Client: A lone tyrosine sits among the acidic side chains of this site on the CinA C-terminal domain-containing protein from Protochlamydia.

The target, possibly one domain of that protein, is: MSDTLVKNIQSAFIEKGWTLSLAESCTGGALAARLTSMPGCSNYFLGSIVAYSNEVKVKLLGIDESILNEYGAISEPIASQMAQEVLRLTGSDYSLAVSGIAGPGGGTASKPIGTICAALARRQELPLVWTFQLEGSREAIIAQAAEALLNRLWLSIRNYK

The starting minibinder, of 87 residues, is: DDEEMTPKEAEKFLKKAFKKISKLAKKRIGKNTRGLIAVFRYFVQKARNRLGKRLEKELYKEVRKAKPFKKMKKGEKKVIKTIKSYE

Folding the sequences together gives this model.
Amino acid sequence: MSDTLVKNIQSAFIEKGWTLSLAESCTGGALAARLTSMPGCSNYFLGSIVAYSNEVKVKLLGIDESILNEYGAISEPIASQMAQEVLRLTGSDYSLAVSGIAGPGGGTASKPIGTICAALARRQELPLVWTFQLEGSREAIIAQAAEALLNRLWLSIRNYK
Amino acid sequence: DDEEMTPKEAEKFLKKAFKKISKLAKKRIGKNTRGLIAVFRYFVQKARNRLGKRLEKELYKEVRKAKPFKKMKKGEKKVIKTIKSYE
């Protein structure tokens, strides 16, 4: 295994006794798969909810339907709620959430293909939220989204005391 | 897109967010407000970051203790209480 970013995250989580959960949409499980490709992930990784449809976001994650209708699934408010809801449902110490438009269709003028909304939540803290504009094929956008989320998590925890 | 904002601009921004969230809450009287509170807190955090961008990096921790941030924290608690009253 040569995934240095995942190795660093895993080592830090295990050392601190922290747990991680995910709420995925456009990545379809790619973020979880990247974590589980490294042996020992069960020591910190609790799981991922792939809430691909709006219905699953409402029914399984508990995303507020009126807010989902108001802001749309690809939005910072919804990514923030996805992270908070999976954190609450799993009881993890940290969570990551991601939604967006991997393409080749689905883009709009205001949210072009490659628009990725992401959030990082930690117990009892306000979520950190980002919007990325990524480029490339559907597969490239999904891979870059996973990398961006893990990098933001690592930057958040690497200097934690 | 997260341009800096003054304390007065931050207050305006949060009043607008509160009005919108309150309208949604009133359409759902008796229903769980967890999601509405979460979205309002997202807007509070966005305002805090933009207010902080106006100030120097070294003063960021001191600014969090400053009067505008303390007022924002008090207002946030009051708004969340009001949103919950529609549960």
């Amino acid at each position: 295994m040569s995934d240095t970013l995942v190795k660093n995250i895993q080592s830090a989580f295990i050392e601190k006794g922290w747990t991680l959960s995910l709420a995925e949409s456009c990545t379809g499980g790619a973020l979880a798969a990247r974590l589980t490709s490294m042996p020992g992930c069960s020591n910190y990784f609790l799981g991922s909810i792939v809430a691909y449809s709006n219905e699953v976001k409402v029914k399984l994650l508990g995303i507020d339907e009126s807010i989902l209708n108001e802001y749309g699934a690809i939005s910072e408010p919804i990514a923030s709620q996805m992270a908070q809801e999976v954190l609450r449902l799993t009881g993890s110490d940290y969570s990551l959430a991601v939604s967006g438009i991997a393409g080749p269709g689905g883009g709009t003028a205001s949210k072009p293909i490659g628009t990725i909304c992401a959030a990082l939540a930690r117990r009892q803290e306000l979520p950190l939220v980002w919007t990325f504009q990524l480029e490339g094929s559907r597969e490239a956008i999904i891979a870059q989204a996973a990398e961006a989320l893990l990098n933001r998590l690592w930057l958040s925890i690497r200097n934690y005391k | 897109d997260d341009e800096e904002m003054t304390p007065k601009e931050a207050e305006k921004f949060l009043k607008k967010a509160f009005k919108k969230i309150s309208k949604l809450a009133k359409k759902r009287i008796g229903k769980n407000t967890r999601g509405l509170i979460a979205v309002f807190r997202y807007f509070v955090q966005k305002a805090r970051n933009r207010l902080g961008k106006r100030l120097e990096k070294e003063l960021y921790k001191e600014v969090r203790k400053a009067k505008p941030f303390k007022k924002m924290k008090k207002g946030e608690k009051k708004v969340i209480k009001t949103i919950k009253s529609y549960e």

How do they meet?

Consultant: Every structure and outcome here is computed, with nothing measured in a lab. Binder helix 2 lies across the target's Ile67, Pro77, Leu126 and that tyrosine, Tyr71, while helix 1 offers positive charges to target Asp64 and Glu70. Each variant is built on and compared with the incumbent, the best design so far.

Client: What does L36F+F43W do?

Consultant: It is expected to hurt. In helix 2, Leu36 rests on target Ile67 and Phe43 on target Tyr71. The variant cannot be placed reliably; larger rings may crowd these contacts, but neither substitution can be singled out.

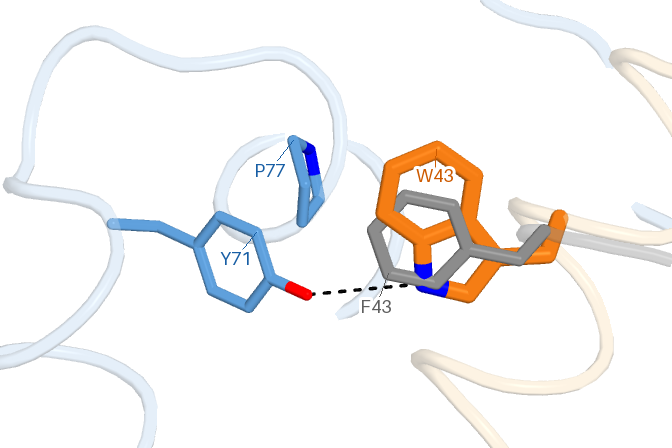
F43W beside target Tyr71 and Pro77, with the old side chain gray, the new one orange and target residues blue. Only one of the repeated predictions is pictured each time, with dashes for its possible hydrogen bonds; the text goes by what most predictions agree on, which may be fewer bonds.

Client: And R34I+F43Y?

Consultant: That comes out behind in the prediction. Arg34, in helix 2, forms a salt bridge with target Glu85, which isoleucine cannot do, and Tyr43 adds a hydroxyl to the ring that meets target Tyr71. Either might matter, but no dependable pose emerges.

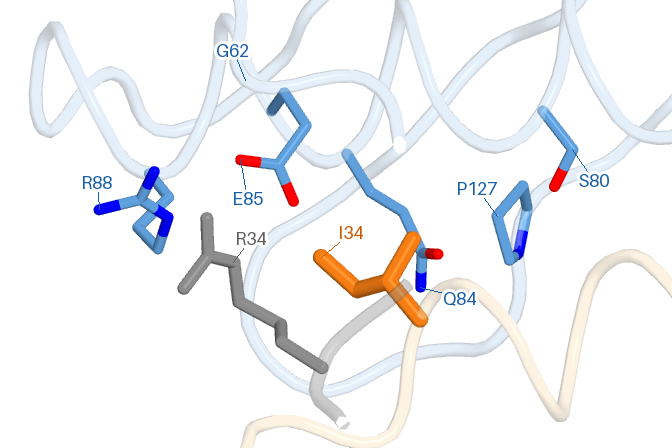
R34I, overlaid on the earlier pose, near target Gln84, Glu85 and Arg88.

Client: What about A38Y+K65L+P68T?

Consultant: By the model it is far more likely to bind, and it becomes the incumbent. Ala38, in helix 2, only grazes target Gln81 and Gln84, whereas tyrosine lies against both and Glu85. Binder positions 65, in helix 3, and 68, in a loop, make no lasting contact before or after. Filling space at 38 is the plausible cause, though it is not isolated. Binder Tyr60 and Val63 also gain contact with target Leu126 as Arg41 loses it.

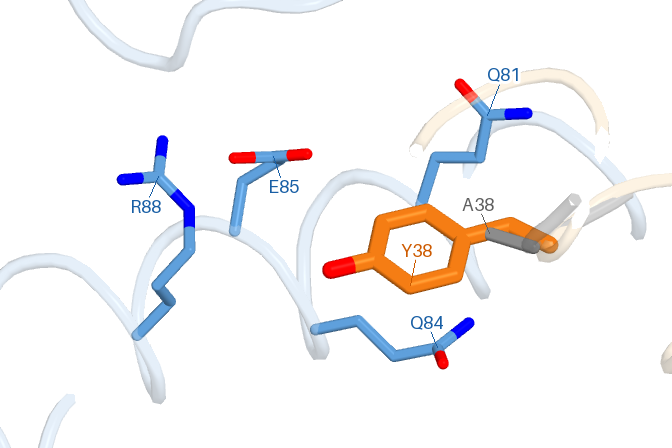
A38Y with target Gln81, Gln84, Glu85 and Arg88.

Client: How does K46S+V63F fare?

Consultant: It is predicted to impair binding severely. Lys46, in helix 2, pairs with target Glu76, and Val63, in helix 3, touches target Leu126. Serine gives up the charge and phenylalanine may be too bulky, though the variant has no trustworthy placement to check this against.

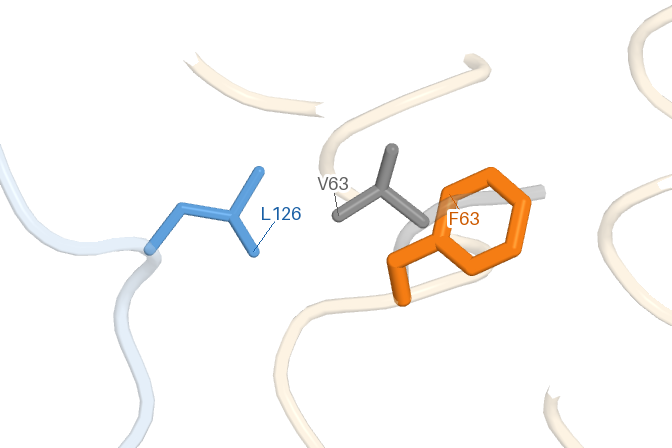
V63F beside target Leu126.

Client: What happens with L24K+E76Y?

Consultant: The pair is expected to help, and both are carried forward. Leu24, in helix 1, lies against target Ser66, Ile67 and Glu70. Lysine keeps the Ile67 contact and forms a salt bridge with Glu70, so a carbon chain with a charged tip seems to suit this spot. The binder's position 76, in helix 4, has no steady contact either way. Binder Arg28 also gains a hydrogen bond to target Ser66, as do Tyr38 and Arg41 to target Gln84, while Val63 leaves Leu126.

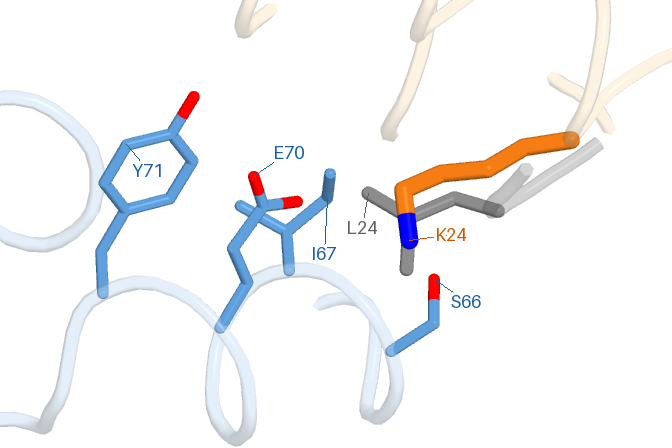
L24K with target Ser66, Ile67, Glu70 and Tyr71.

Client: And D1N+R64K+L65F?

Consultant: This variant is less likely to bind, by the model. In helix 3, Lys64 keeps arginine's hydrogen bond to the target's Gln124 backbone and gains a salt bridge to Glu125, but binder Lys57 loses its own, so this may be merely a trade. Binder residue 65 now touches Gln124 as either leucine or phenylalanine, and the N-terminal residue stays uninvolved. The contacts leave the decline unclear.

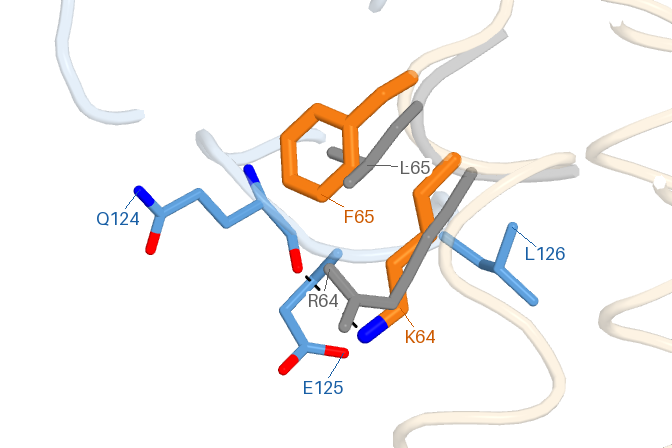
R64K+L65F beside target Gln124, Glu125 and Leu126.

Client: What does E62D+F69Y bring?

Consultant: The prediction puts it behind. Binder positions 62, in helix 3, and 69, in helix 4, hold no steady target contact in either form. Binder Arg64 gains packing against target Gln124, which does not explain the result.

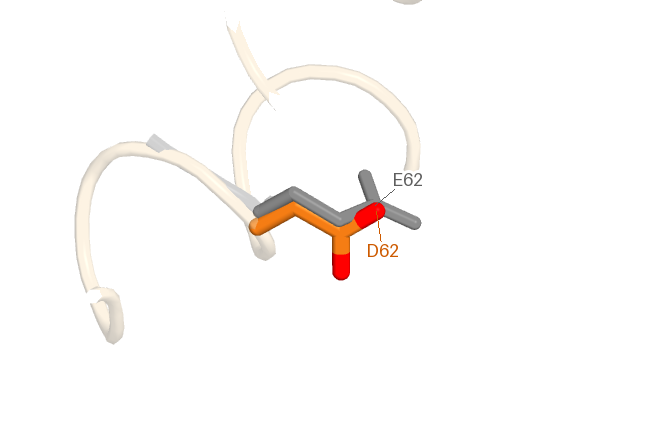
E62D, with no target residue near enough to draw.

Client: How about Y42P+F43I?

Consultant: It is expected to hurt badly. Tyr42, in helix 2, hydrogen-bonds to target Glu76 and covers Pro77, Ser80 and Val129, while Phe43 meets target Tyr71. Both binder rings go, and the variant finds no reliable position. Proline, lacking a backbone amide hydrogen, probably disturbs the helix too.

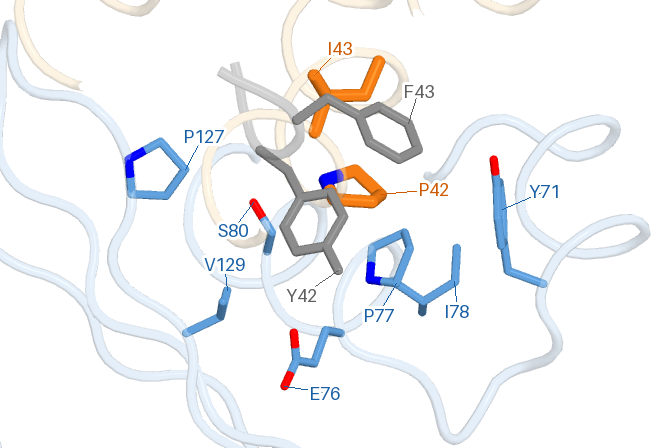
Y42P+F43I, overlaid on the earlier pose, near target Tyr71, Glu76, Pro77, Ser80 and Val129.

Client: And K24R+R34E?

Consultant: It comes out far behind in the prediction. Binder Arg24 preserves the contacts with target Ile67 and Glu70 and adds a hydrogen bond to Ser66. Binder Glu34 pairs with target Arg88, but the bridge to Glu85 is gone. Reversing a charge on this largely acidic face looks the likelier cause, although the substitutions are not separated.

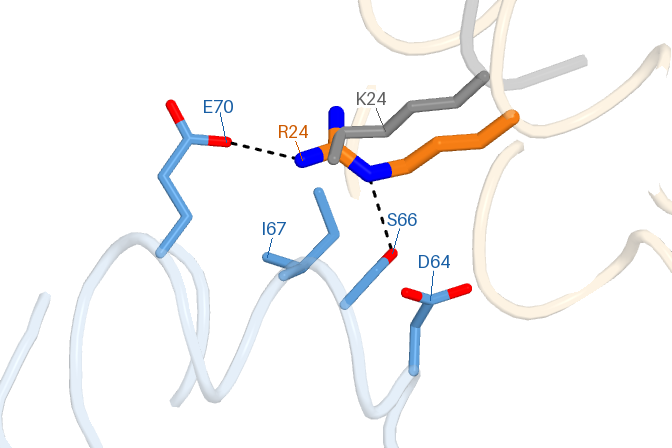
K24R with target Asp64, Ser66, Ile67 and Glu70.

Client: What of Q45P+K57Y?

Consultant: Binding is predicted to be greatly impaired. Gln45, in helix 2, lies on target Leu126 and Leu128, and Lys57, in helix 3, pairs with target Glu125. The new contacts are uncertain, but a proline within the helix and a lost charge could each contribute.

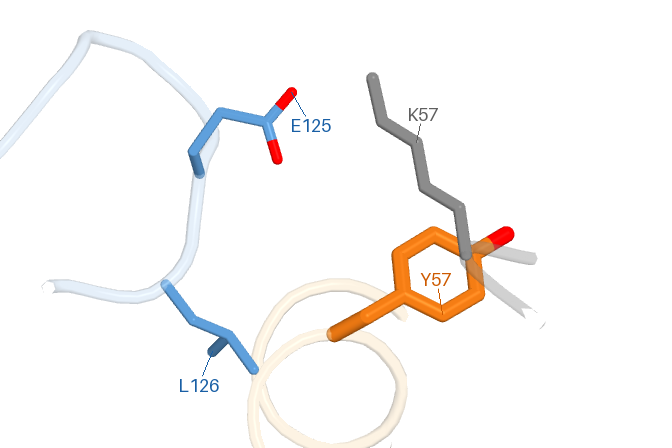
K57Y, overlaid on the earlier pose, beside target Glu125 and Leu126.

Client: How does A10V+I29G do?

Consultant: It comes out ahead in the prediction and takes over as incumbent. Neither binder position 10, in helix 1, nor 29, in the following loop, steadily touches the target before or after, so the contacts offer no explanation. An effect on the binder's own fold is possible.

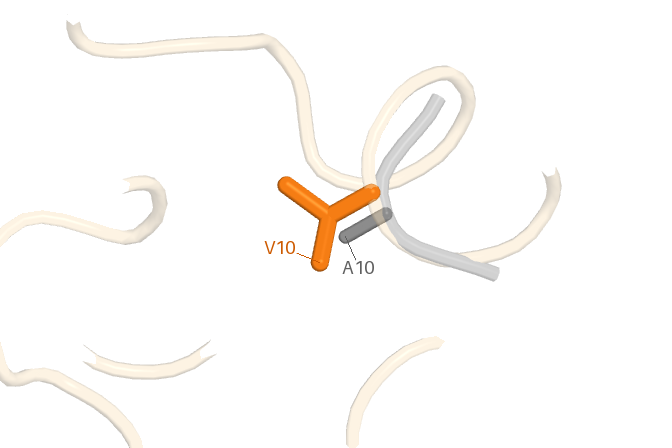
A10V, with no target residue close enough to show.

Client: And Y38Q+R64Q?

Consultant: The prediction is about level, so the incumbent stays. Binder Gln38 loses target Gln81 but keeps Gln84 and Glu85, adding a hydrogen bond to the latter. Binder Gln64 loses the bond to the target's Gln124 backbone yet still lies along that loop, where binder Tyr60 gains a hydrogen bond to Glu125. Gains and losses may cancel.

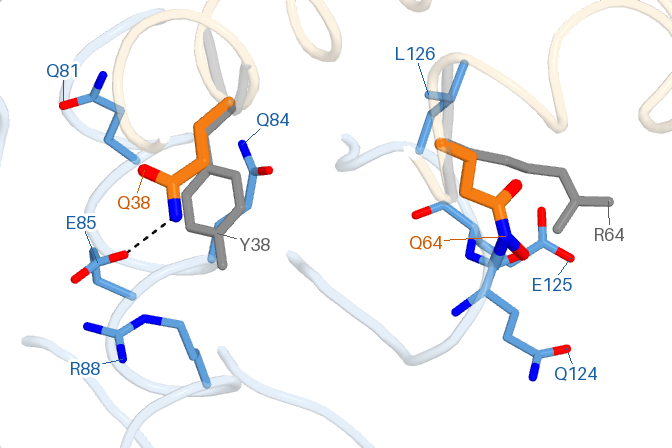
Y38Q+R64Q with target Gln81, Gln84, Glu85, Gln124, Glu125 and Leu126.

Client: What follows from R41A+F43L?

Consultant: Binding becomes less likely, by the model. Arg41, in helix 2, now hydrogen-bonds to target Gln84 and lies over Leu126 and Pro127; alanine merely brushes Leu126. Binder Leu43 likewise scarcely reaches target Tyr71. Other contacts shift both ways, but the smaller side chains seem to leave the surface poorly covered.

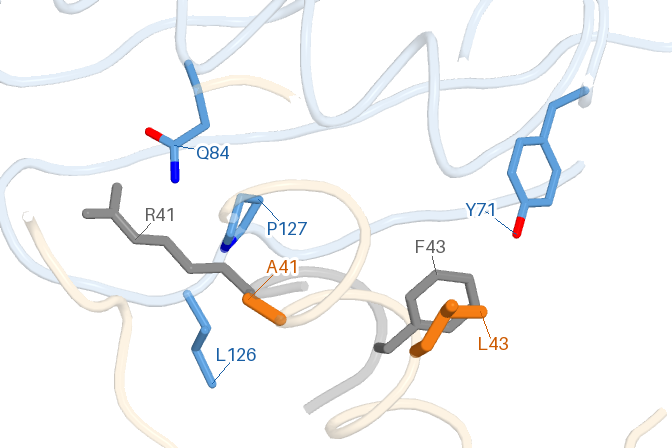
R41A+F43L with target Tyr71, Gln84, Leu126 and Pro127.

Client: What about L36K+Y42W?

Consultant: That is expected to hurt a great deal. Binder Lys36 leaves target Ile67 for a salt bridge with Asp64, while binder Arg28 loses its links to Asp64 and Ser66. Trp42 covers the same target residues as tyrosine but loses the hydrogen bond to Glu76. The new charge pair may simply displace an old one, at the cost of a hydrophobic contact.

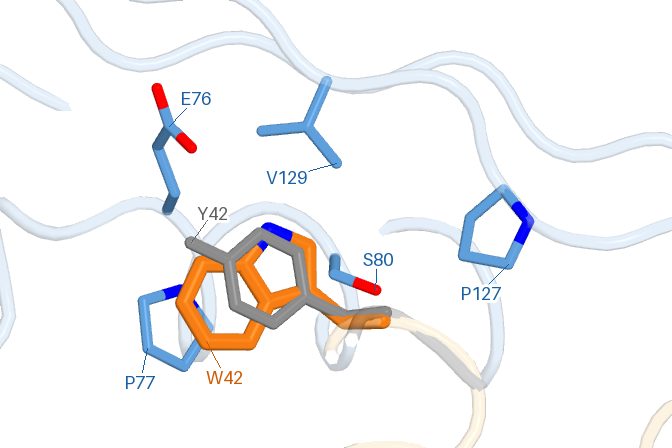
Y42W with target Glu76, Pro77, Ser80 and Val129.

Client: And R34W+R41T?

Consultant: It falls far behind in the prediction. Binder Trp34 touches target Arg88 but forfeits the Glu85 salt bridge. Binder Thr41 keeps the contacts with target Gln84 and Leu126 but loses Pro127. Every variant replacing Arg34 falls behind, suggesting that its bridge matters, though each carries another substitution.

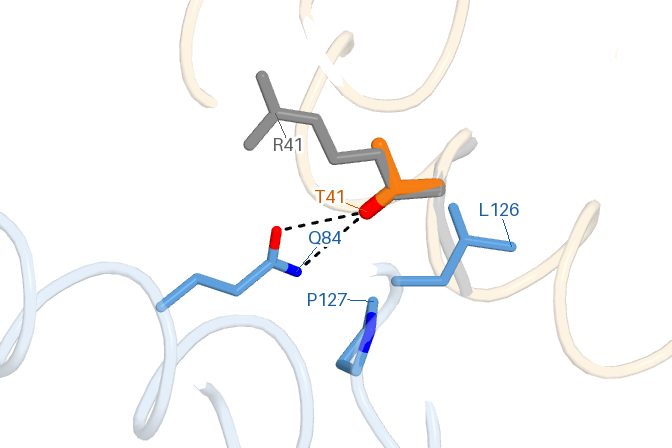
R41T beside target Gln84, Leu126 and Pro127.

Client: Which design is best overall?

Consultant: The one carrying A10V+L24K+I29G+A38Y+K65L+P68T+E76Y. By the model it is far more likely to bind than the start, and its interface is predicted with confidence.

Its sequence is: DDEEMTPKEVEKFLKKAFKKISKKAKKRGGKNTRGLIYVFRYFVQKARNRLGKRLEKELYKEVRLAKTFKKMKKGYKKVIKTIKSYE

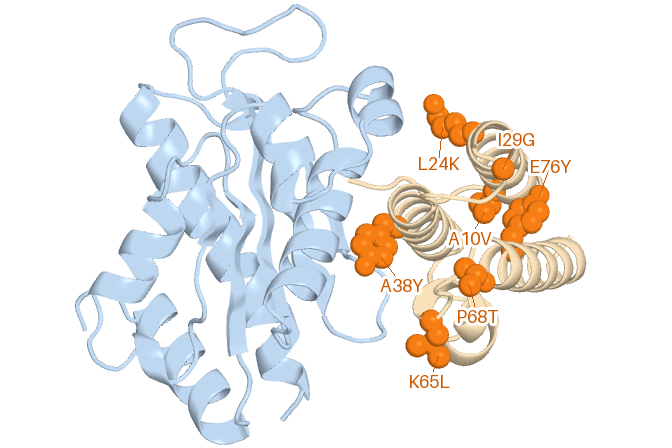
The whole final complex, with the target pale blue, the binder pale orange and side chains that differ from the start as orange spheres.

Client: So what does this target want from a binder?

Consultant: The predictions favor a central helix with closely fitted hydrophobic side chains: binder Leu36 and Val39 on target Ile67, Phe43 on Tyr71, and Tyr42 over Pro77 and Val129, hydrogen-bonded to Glu76. Binder position 38 appears to need enough reach for target Gln84 and Glu85, which tyrosine supplies and glutamine may too. Binder Arg41, Val44, Gln45 and Tyr60 surround target Leu126.

Around that core, they favor positive charges facing the target's acids: Lys20 and Lys24 at Glu70, Arg28 at Asp64, Arg34 at Glu85, Lys46 at Glu76 and Lys57 at Glu125. Because substitutions come in groups, single-position lessons remain inferences, but the predictions argue against prolines in helix 2, replacing Leu36, Tyr42 or Phe43, shortening Arg41, and giving up those salt bridges.